The target was a nuclear transport factor 2 family protein from Alteromonadales, possibly a single domain of it, and the binder was a 78-residue helical minibinder.

Target sequence: MSLTAATQTSLCNQFVDLYARLNRSNITELGSLYDNDVEFIDPLHHISGLNSLTTYFENLYANVKSIQFEIHHQVELSNEAFLYWTMLLEHPKLNRGEPIEVSGHTHLRFAHKIHYHRDYFDSGQMLYQHLPMLGSAIRYINSKVGQ

Starting binder: GKKTIRELVEDYLRTEQPDIASDPEEFEIIVDIQEATYKKLGLTDDDVEIILEAAAAGDYDNGSSVKLARAVFDVLFN

Predicted structure:
Amino acid sequence: MSLTAATQTSLCNQFVDLYARLNRSNITELGSLYDNDVEFIDPLHHISGLNSLTTYFENLYANVKSIQFEIHHQVELSNEAFLYWTMLLEHPKLNRGEPIEVSGHTHLRFAHKIHYHRDYFDSGQMLYQHLPMLGSAIRYINSKVGQ
Amino acid sequence: GKKTIRELVEDYLRTEQPDIASDPEEFEIIVDIQEATYKKLGLTDDDVEIILEAAAAGDYDNGSSVKLARAVFDVLFN
Repeated sequence: MSLTAATQTSLCNQFVDLYARLNRSNITELGSLYDNDVEFIDPLHHISGLNSLTTYFENLYANVKSIQFEIHHQVELSNEAFLYWTMLLEHPKLNRGEPIEVSGHTHLRFAHKIHYHRDYFDSGQMLYQHLPMLGSAIRYINSKVGQ
Repeated sequence: GKKTIRELVEDYLRTEQPDIASDPEEFEIIVDIQEATYKKLGLTDDDVEIILEAAAAGDYDNGSSVKLARAVFDVLFN
């Protein structure tokens, strides 16, 4: 049986396709993109290994109403790619459950599969911009630590 | 006597954020998140009273805090 057109699609395009349809029922499909020893880094976490990454995504997607990624620009080189995206996040406890838009970008390194994934985005825009009173905590925490 | 973290947050919302306080479901959600976040950061009742007085006076920091963001993330996604 001949390989399908999907097996001829670049890893970067496979990444875009999966993330556009990712949800709590297909998290195990991450194994089609990532090496078992992947390093996954975002502003808040550093996760080593596909098993840990799968658990991280399962917890993330279990707690939200929806996460939708739109990748609107990508640059692919021989063994790395850069992807620029907008995420729409609906969390029942944030923004009265209304969509929150977070812009960011991802740096991927790969051979056959992805072994390095790093996200860049403003976690403040995602998290505490929509919660009152936390901005004043930042100043207080910084003043206590700086003593 | 002395107010707990939860009571301090509730009183702040009733005074400074009446739109939230008048919505029972949103009030409870915000109180829960704020209390859990302050406790996860190890803040005392006295710390939180100082923070909320600053918030009522409009004293905000626009900078980011990885420590705060991680605490909020843990409350919302774990």

The site had two main parts. One was a largely hydrophobic stretch of helix and loop running from target L127 to K144. The other was a patch formed by target L44, H45, Y56, L60 and V64, bordered by the loop carrying H91, K93 and R96. Nothing was measured in the lab: the structures were computed, and each effect was judged from the prediction. Every variant was built on the best design so far, called the baseline.

The first variant was S65N+A69L. Binder S65, in the loop before helix 5, touched target I138 and made a backbone hydrogen bond to Y128, which A69 also touched. In summary, predicted binding went sharply downward. The variant could not be placed reliably, so no contacts explained the drop.

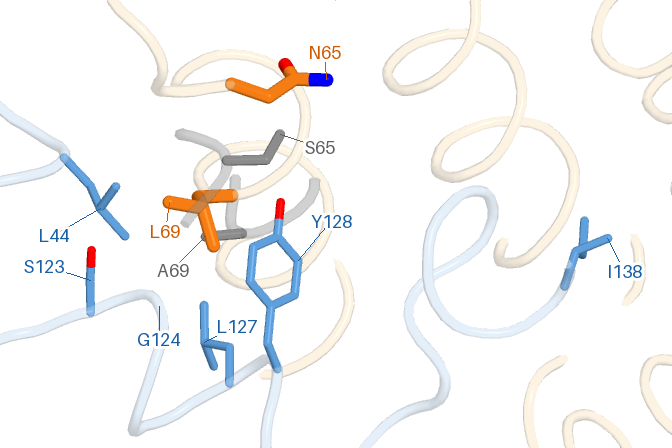
S65N and A69L near target L44, L127, Y128 and I138, with old side chains in gray, new ones in orange and target residues in blue. These views use one predicted model apiece and draw its polar contacts as dashes; the discussion ignores those that don't recur across predictions.

In I20W+L41K, binder I20 in helix 2 had grazed target R96 and P132, and L41 in helix 3 had rested on target I141. The prediction, in two words, was much worse. No dependable pose emerged, though a charged lysine would plausibly be a poor partner for an isoleucine.

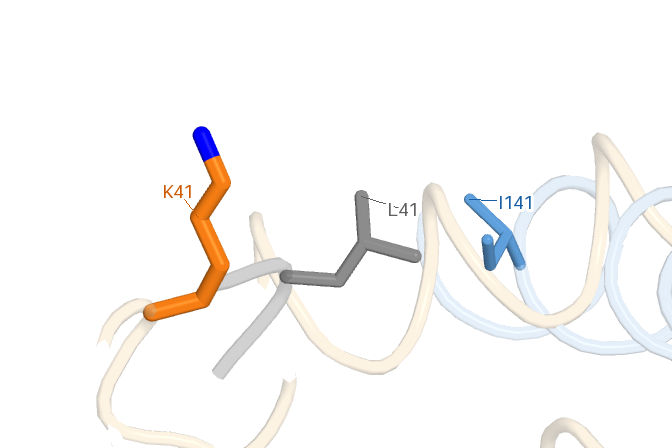
L41K beside target I141, with the variant laid onto the earlier design's pose.

I29E+D61P changed a helix 3 residue lying against target K93 and a loop aspartate that touched target I138 and R139 and shared a backbone hydrogen bond with G135. Predicted affinity diminished versus the baseline. The pose was uncertain, but proline lacks an amide hydrogen and restricts the backbone, so it may have disturbed that loop.

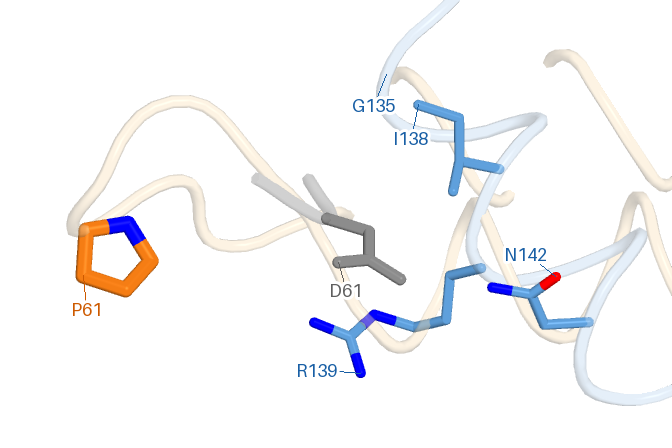
D61P near target G135, I138, R139 and N142, laid onto the earlier design's pose.

Q34Y+D61E altered the same aspartate along with binder Q34 in helix 3, which hydrogen-bonded to the backbone of target P132 and touched M133 and L134. Set against the baseline, its modelled binding was far inferior. Without a trustworthy pose, it remained a guess that the larger side chains fitted badly.

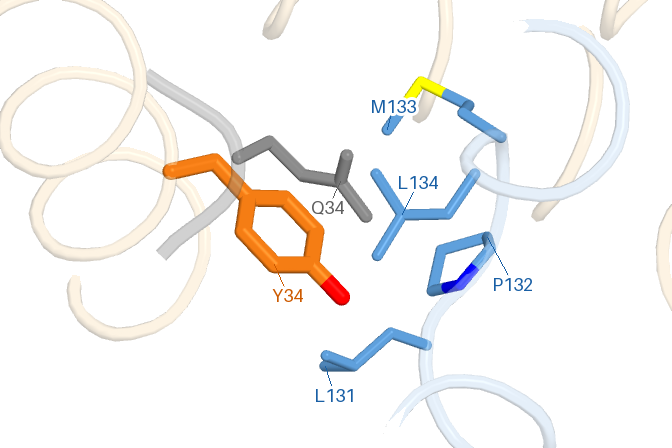
Q34Y near target L131, P132, M133 and L134, laid onto the earlier design's pose.

In L13S+F73N, binder L13 in helix 1 had touched target M133, and F73 in helix 5 had sat among target L44, H45, Y56, L60 and L127. Predicted binding moved downward. The placement was again unreliable, but both substitutions put smaller polar groups against greasy surfaces, probably giving up hydrophobic burial.

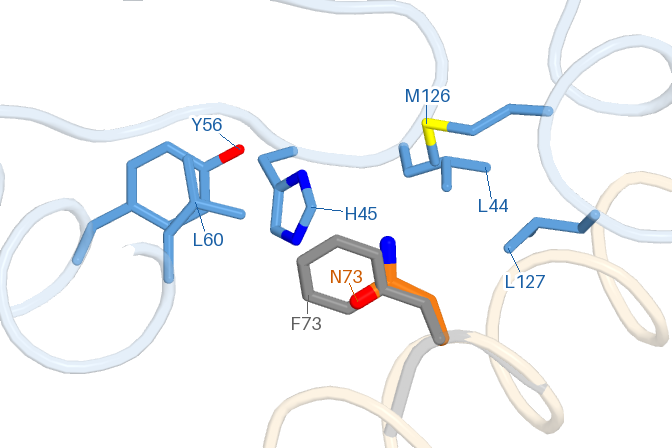
F73N among target L44, H45, Y56, L60, M126 and L127.

Y60M+F73W changed that phenylalanine and a binder loop tyrosine resting on target S136. In a word, the prediction was better, and this variant became the baseline. W73 kept the old contacts, reached target M126 and hydrogen-bonded to H45, while binder M60 found no consistent partner. The larger indole, with its NH donor, probably suited a hydrophobic pocket edged by histidine, although the two substitutions were not tested apart.

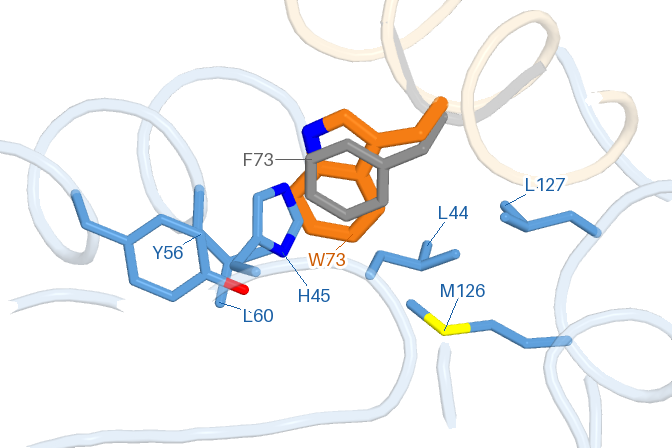
F73W among target L44, H45, Y56, L60, M126 and L127.

In D47L+V66Y, binder D47 in helix 4 had formed a hydrogen bond with target Y140 and a salt bridge with K144, and V66 in helix 5 had shared a backbone hydrogen bond with target Q147. Predicted affinity was greatly diminished. L47 merely leaned on Y140, and Y66 touched target L44. The new nonpolar contacts apparently could not replace the lost polar ones.

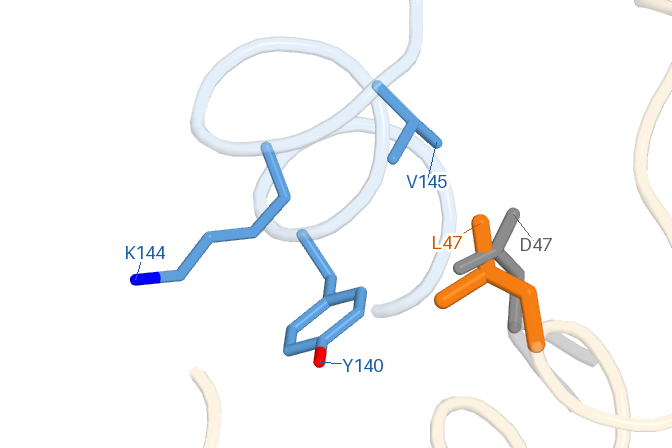
D47L near target Y140, K144 and V145.

Q34H+D59L replaced the binder glutamine at target P132, M133 and L134, and a loop aspartate that by then only brushed target S136. Its modelled binding was superior to the baseline's, and it was carried forward. H34 preserved the hydrogen bond to the P132 backbone and also reached target L131. Binder L59 made a backbone hydrogen bond to S136, and D61 gained one to target G135. A compact ring able to donate a hydrogen bond may have suited the target loop, but a better-seated binder loop could equally have contributed.

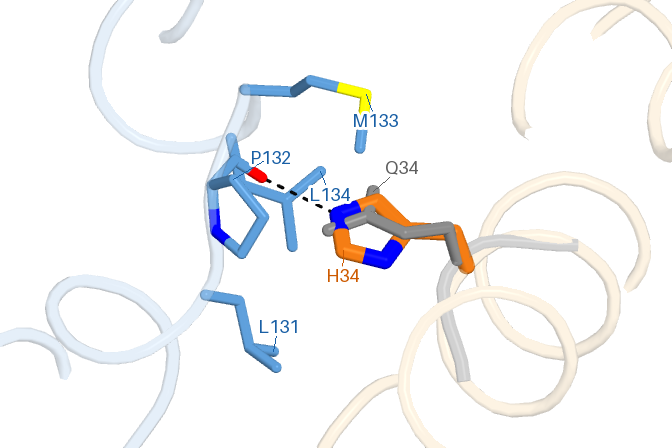
Q34H against target L131, P132, M133 and L134.

Q17R+S65N+A69L combined the first variant's pair with a change to a binder loop residue touching target P132. S65 now hydrogen-bonded to target Y128 and N142, and A69 still touched Y128. Predicted binding showed no clear direction, and the baseline stayed. L69 spread across target L44, G124, L127 and Y128, but N65 kept only the bond to N142 and R17 scarcely reached P132. Gains and losses may have cancelled. The pair's earlier cost evidently depended on the surrounding sequence.

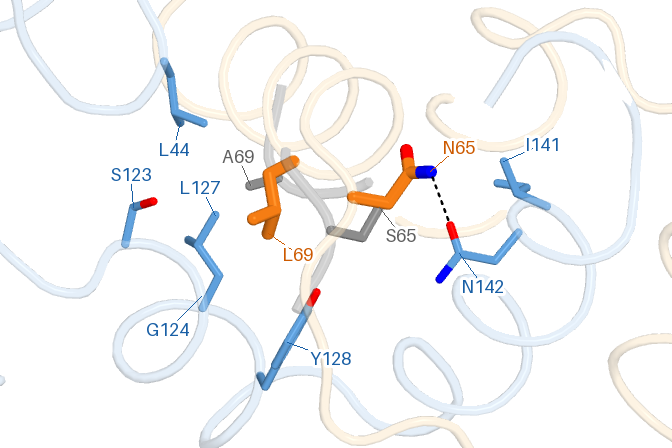
S65N and A69L near target L44, L127, Y128, I141 and N142.

In E26Y+D47M+D61W, binder E26 in helix 3 had touched target R96, D47 had held target Y140 and K144, and D61 had made hydrogen bonds along target G135 to R139 plus a salt bridge with R139. The predicted result was much worse. Y26, M47 and W61 still lay against R96, Y140 and R139 respectively, but the polar bonds were gone. Removing acids that faced basic target residues was the likely cost.

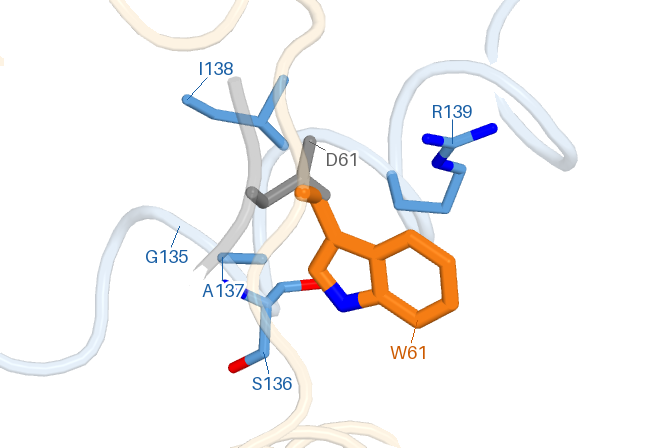
D61W beside target G135, S136, A137, I138 and R139.

Y12F+A55V+V72I involved binder Y12 in helix 1 and A55 in helix 4, both touching target M133, and V72 in helix 5, touching target L127 and L131. Expected affinity fell far below the baseline. F12 stayed on M133, V55 shifted to target S136, and I72 added target Y128 and L134. Meanwhile binder Q17 and I30 left target P132, and H34 lost its hydrogen bond there. Added bulk may have displaced the target loop.

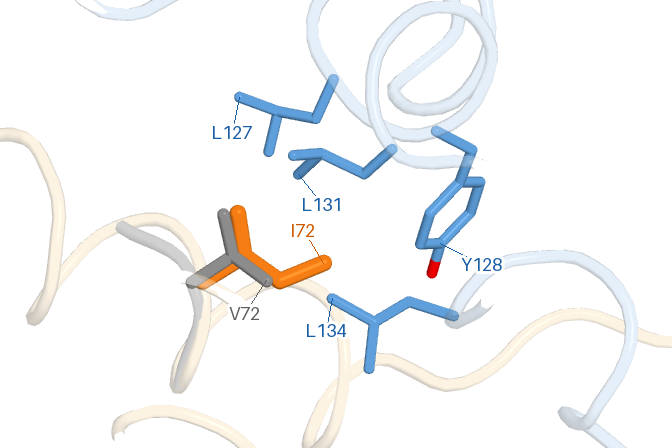
V72I among target L127, Y128, L131 and L134.

In L13I+A69G+R70Q, binder L13 had touched target M133 and A69 had touched target Y128. R70, in helix 5, had contacted target L44 and H45 and hydrogen-bonded to the L44 backbone. Modelled binding proved superior, making this the new baseline. I13 stayed on M133, G69 made a backbone hydrogen bond to Y128, and Q70 kept the bond to L44, although W73 lost target L127. Dropping the methyl at position 69 may have allowed a closer approach, but no substitution could be credited alone.

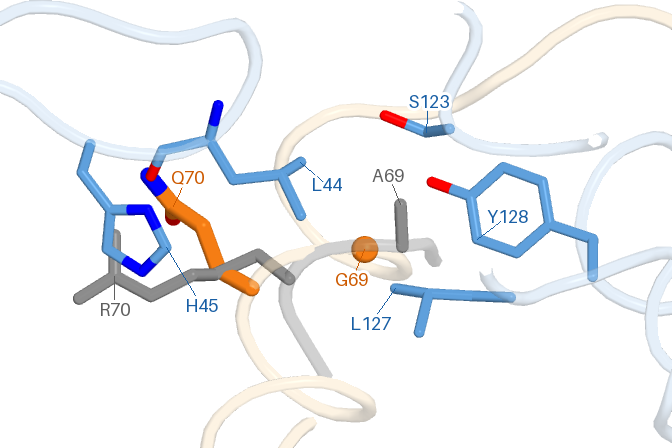
A69G and R70Q near target L44, H45, S123, L127 and Y128.

I20V+F77L shortened binder I20, now resting on target P132, and F77 in helix 5, which lay against target L60, V64 and H91. The predicted direction of binding was downward. V20 no longer reached P132, and L77 kept L60 and a backbone hydrogen bond to target N63 but lost V64 and H91. Both smaller side chains probably left space unfilled.

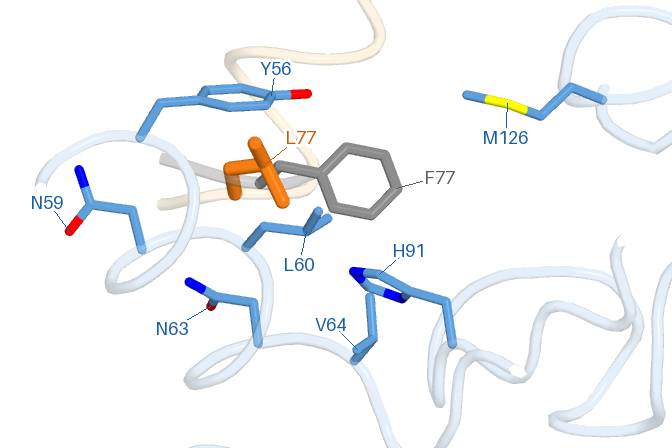
F77L near target N59, L60, N63, V64 and H91.

In D61M+V72S+N78V, binder D61 had hydrogen-bonded to target G135 and N142, V72 had touched target L127, and the terminal N78 had hydrogen-bonded to target N59. Put briefly, the prediction was far worse. M61 only lay against target R139, while S72 and V78 made glancing contacts. The loss of both hydrogen bonds and hydrophobic cover was the probable cause.

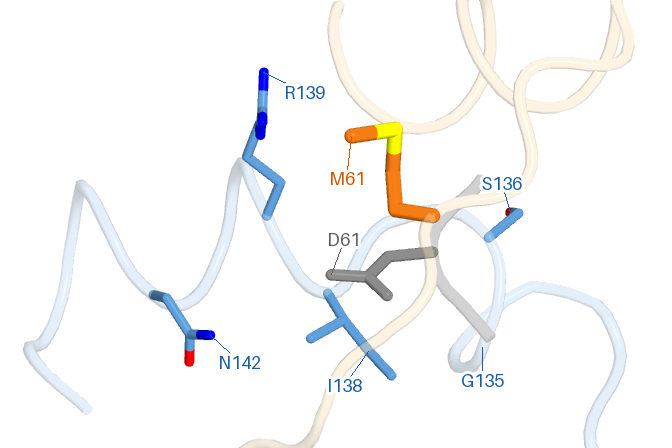
D61M near target G135, S136, I138, R139 and N142.

D23E+I30L changed a binder loop residue salt-bridged to target R96 and a helix 3 residue touching target P132. Predicted affinity was lower than the baseline's. E23 kept the salt bridge, but L30 only skimmed target H130 and L131, and binder Q17, I20 and H34 also lost interactions with P132. Side-chain shape around that proline appeared to matter.

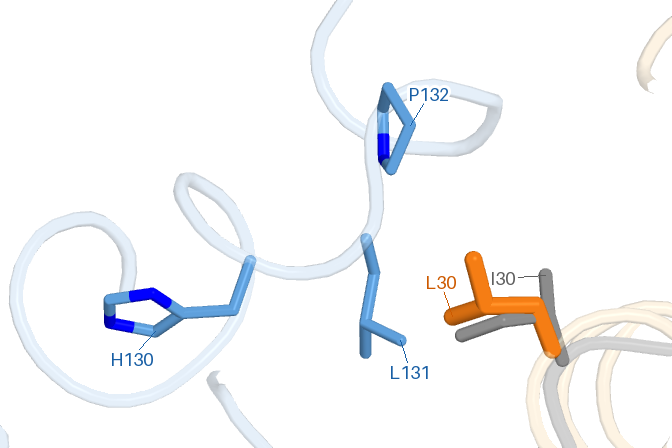
I30L near target H130, L131 and P132.

In Y12F+M60F, binder Y12 had touched target M133, and M60 had come to rest on target G135. Compared with the baseline, modelled binding was inferior. F12 retained M133, F60 hardly reached G135 or S136, and H34 exchanged its hydrogen bond to the target P132 backbone for one to M133. Flexible methionine may have fitted better, though both variants containing Y12F showed that exchange.

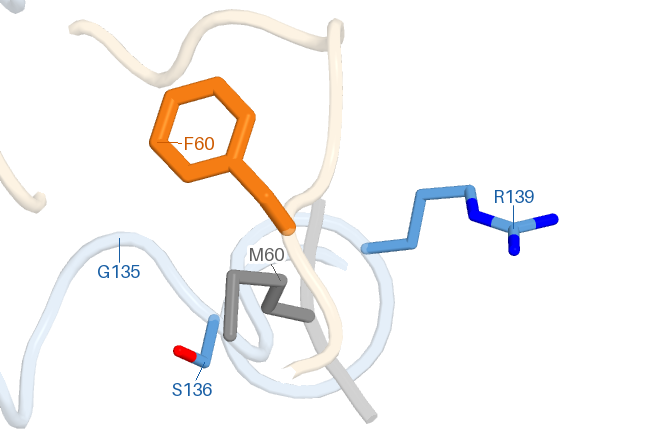
M60F near target G135, S136 and R139.

I20P+M60L+L68F changed the binder residues on target P132 and G135, together with L68 in helix 5, which nestled among target L134, A137, I138 and I141. Predicted binding moved steeply downward. P20 had no lasting contact, L60 of the binder only grazed target S136, and F68 traded target A137 for Y128. Proline may have distorted helix 2, or the ring may have been too large for its hollow.

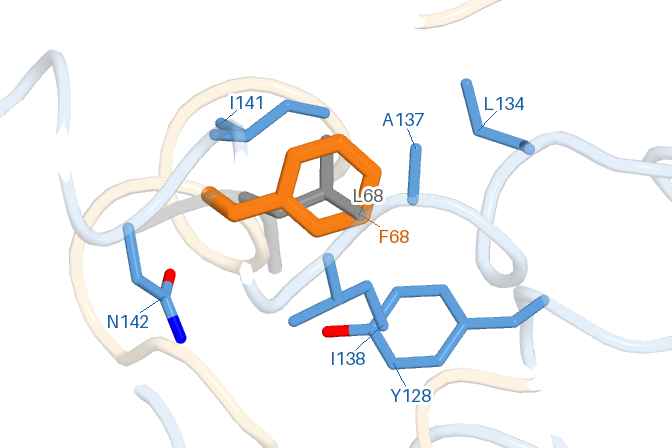
L68F among target Y128, L134, A137, I138 and I141.

In Y38I+D61N, binder Y38 in helix 3 had only brushed target M133, L134 and A137, while D61 had bonded to target G135 and N142 and touched I138 and R139. The prediction came out much worse. I38 remained marginal, N61 kept only I138, and H34 lost its bond to target P132. Since asparagine resembles aspartate in size, the charge may have mattered, though Y38I could also have contributed.

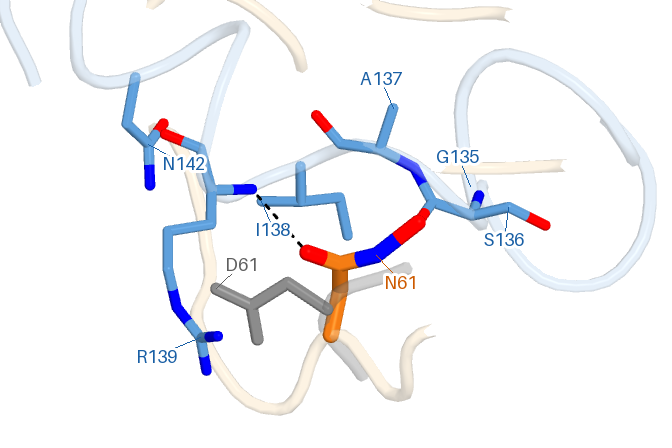
D61N near target G135, I138, R139 and N142.

The best design overall carried L13I+Q34H+D59L+Y60M+A69G+R70Q+F73W. Its predicted binding was far better than the starting binder's, and its interface was modelled with confidence.

Final binder: GKKTIRELVEDYIRTEQPDIASDPEEFEIIVDIHEATYKKLGLTDDDVEIILEAAAAGLMDNGSSVKLGQAVWDVLFN

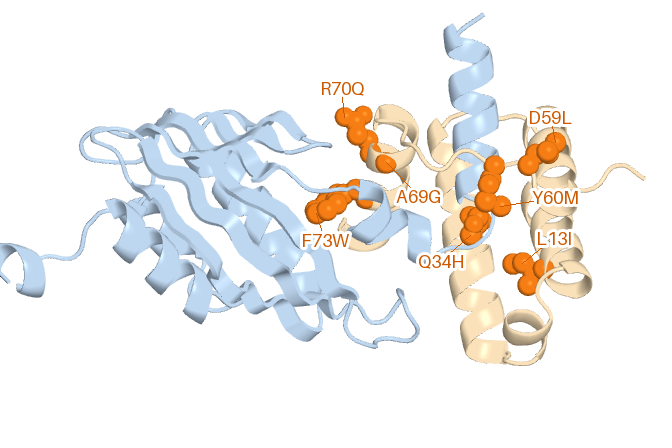
The whole final complex, with the target in pale blue, the binder in pale orange and side chains that differ from the start as orange spheres.

Because substitutions always came in groups, preferences at single positions remained inferences. The predictions favored aromatic anchors in helix 5: tryptophan at binder position 73 for the pocket at target L44, H45, Y56, L60 and M126, and phenylalanine at 77 against target L60, V64 and H91. They favored moderate aliphatic side chains at 68 and 72, with glycine at 69 facing target Y128 and glutamine at 70 bonding to target L44. Around target P132 and M133, they favored binder Y12, isoleucines at 13, 20 and 30, and H34 bonded to the P132 backbone, with L59 and M60 beside target G135 and S136.

The predictions also favored aspartate at binder position 47, facing target Y140 and K144, and at 61, facing target G135, R139 and N142. Every variant that replaced either did worse. They disfavored removing those acids, shrinking the aromatic anchors, putting small polar residues on hydrophobic surfaces, and adding contacts elsewhere at the expense of the fit around target P132.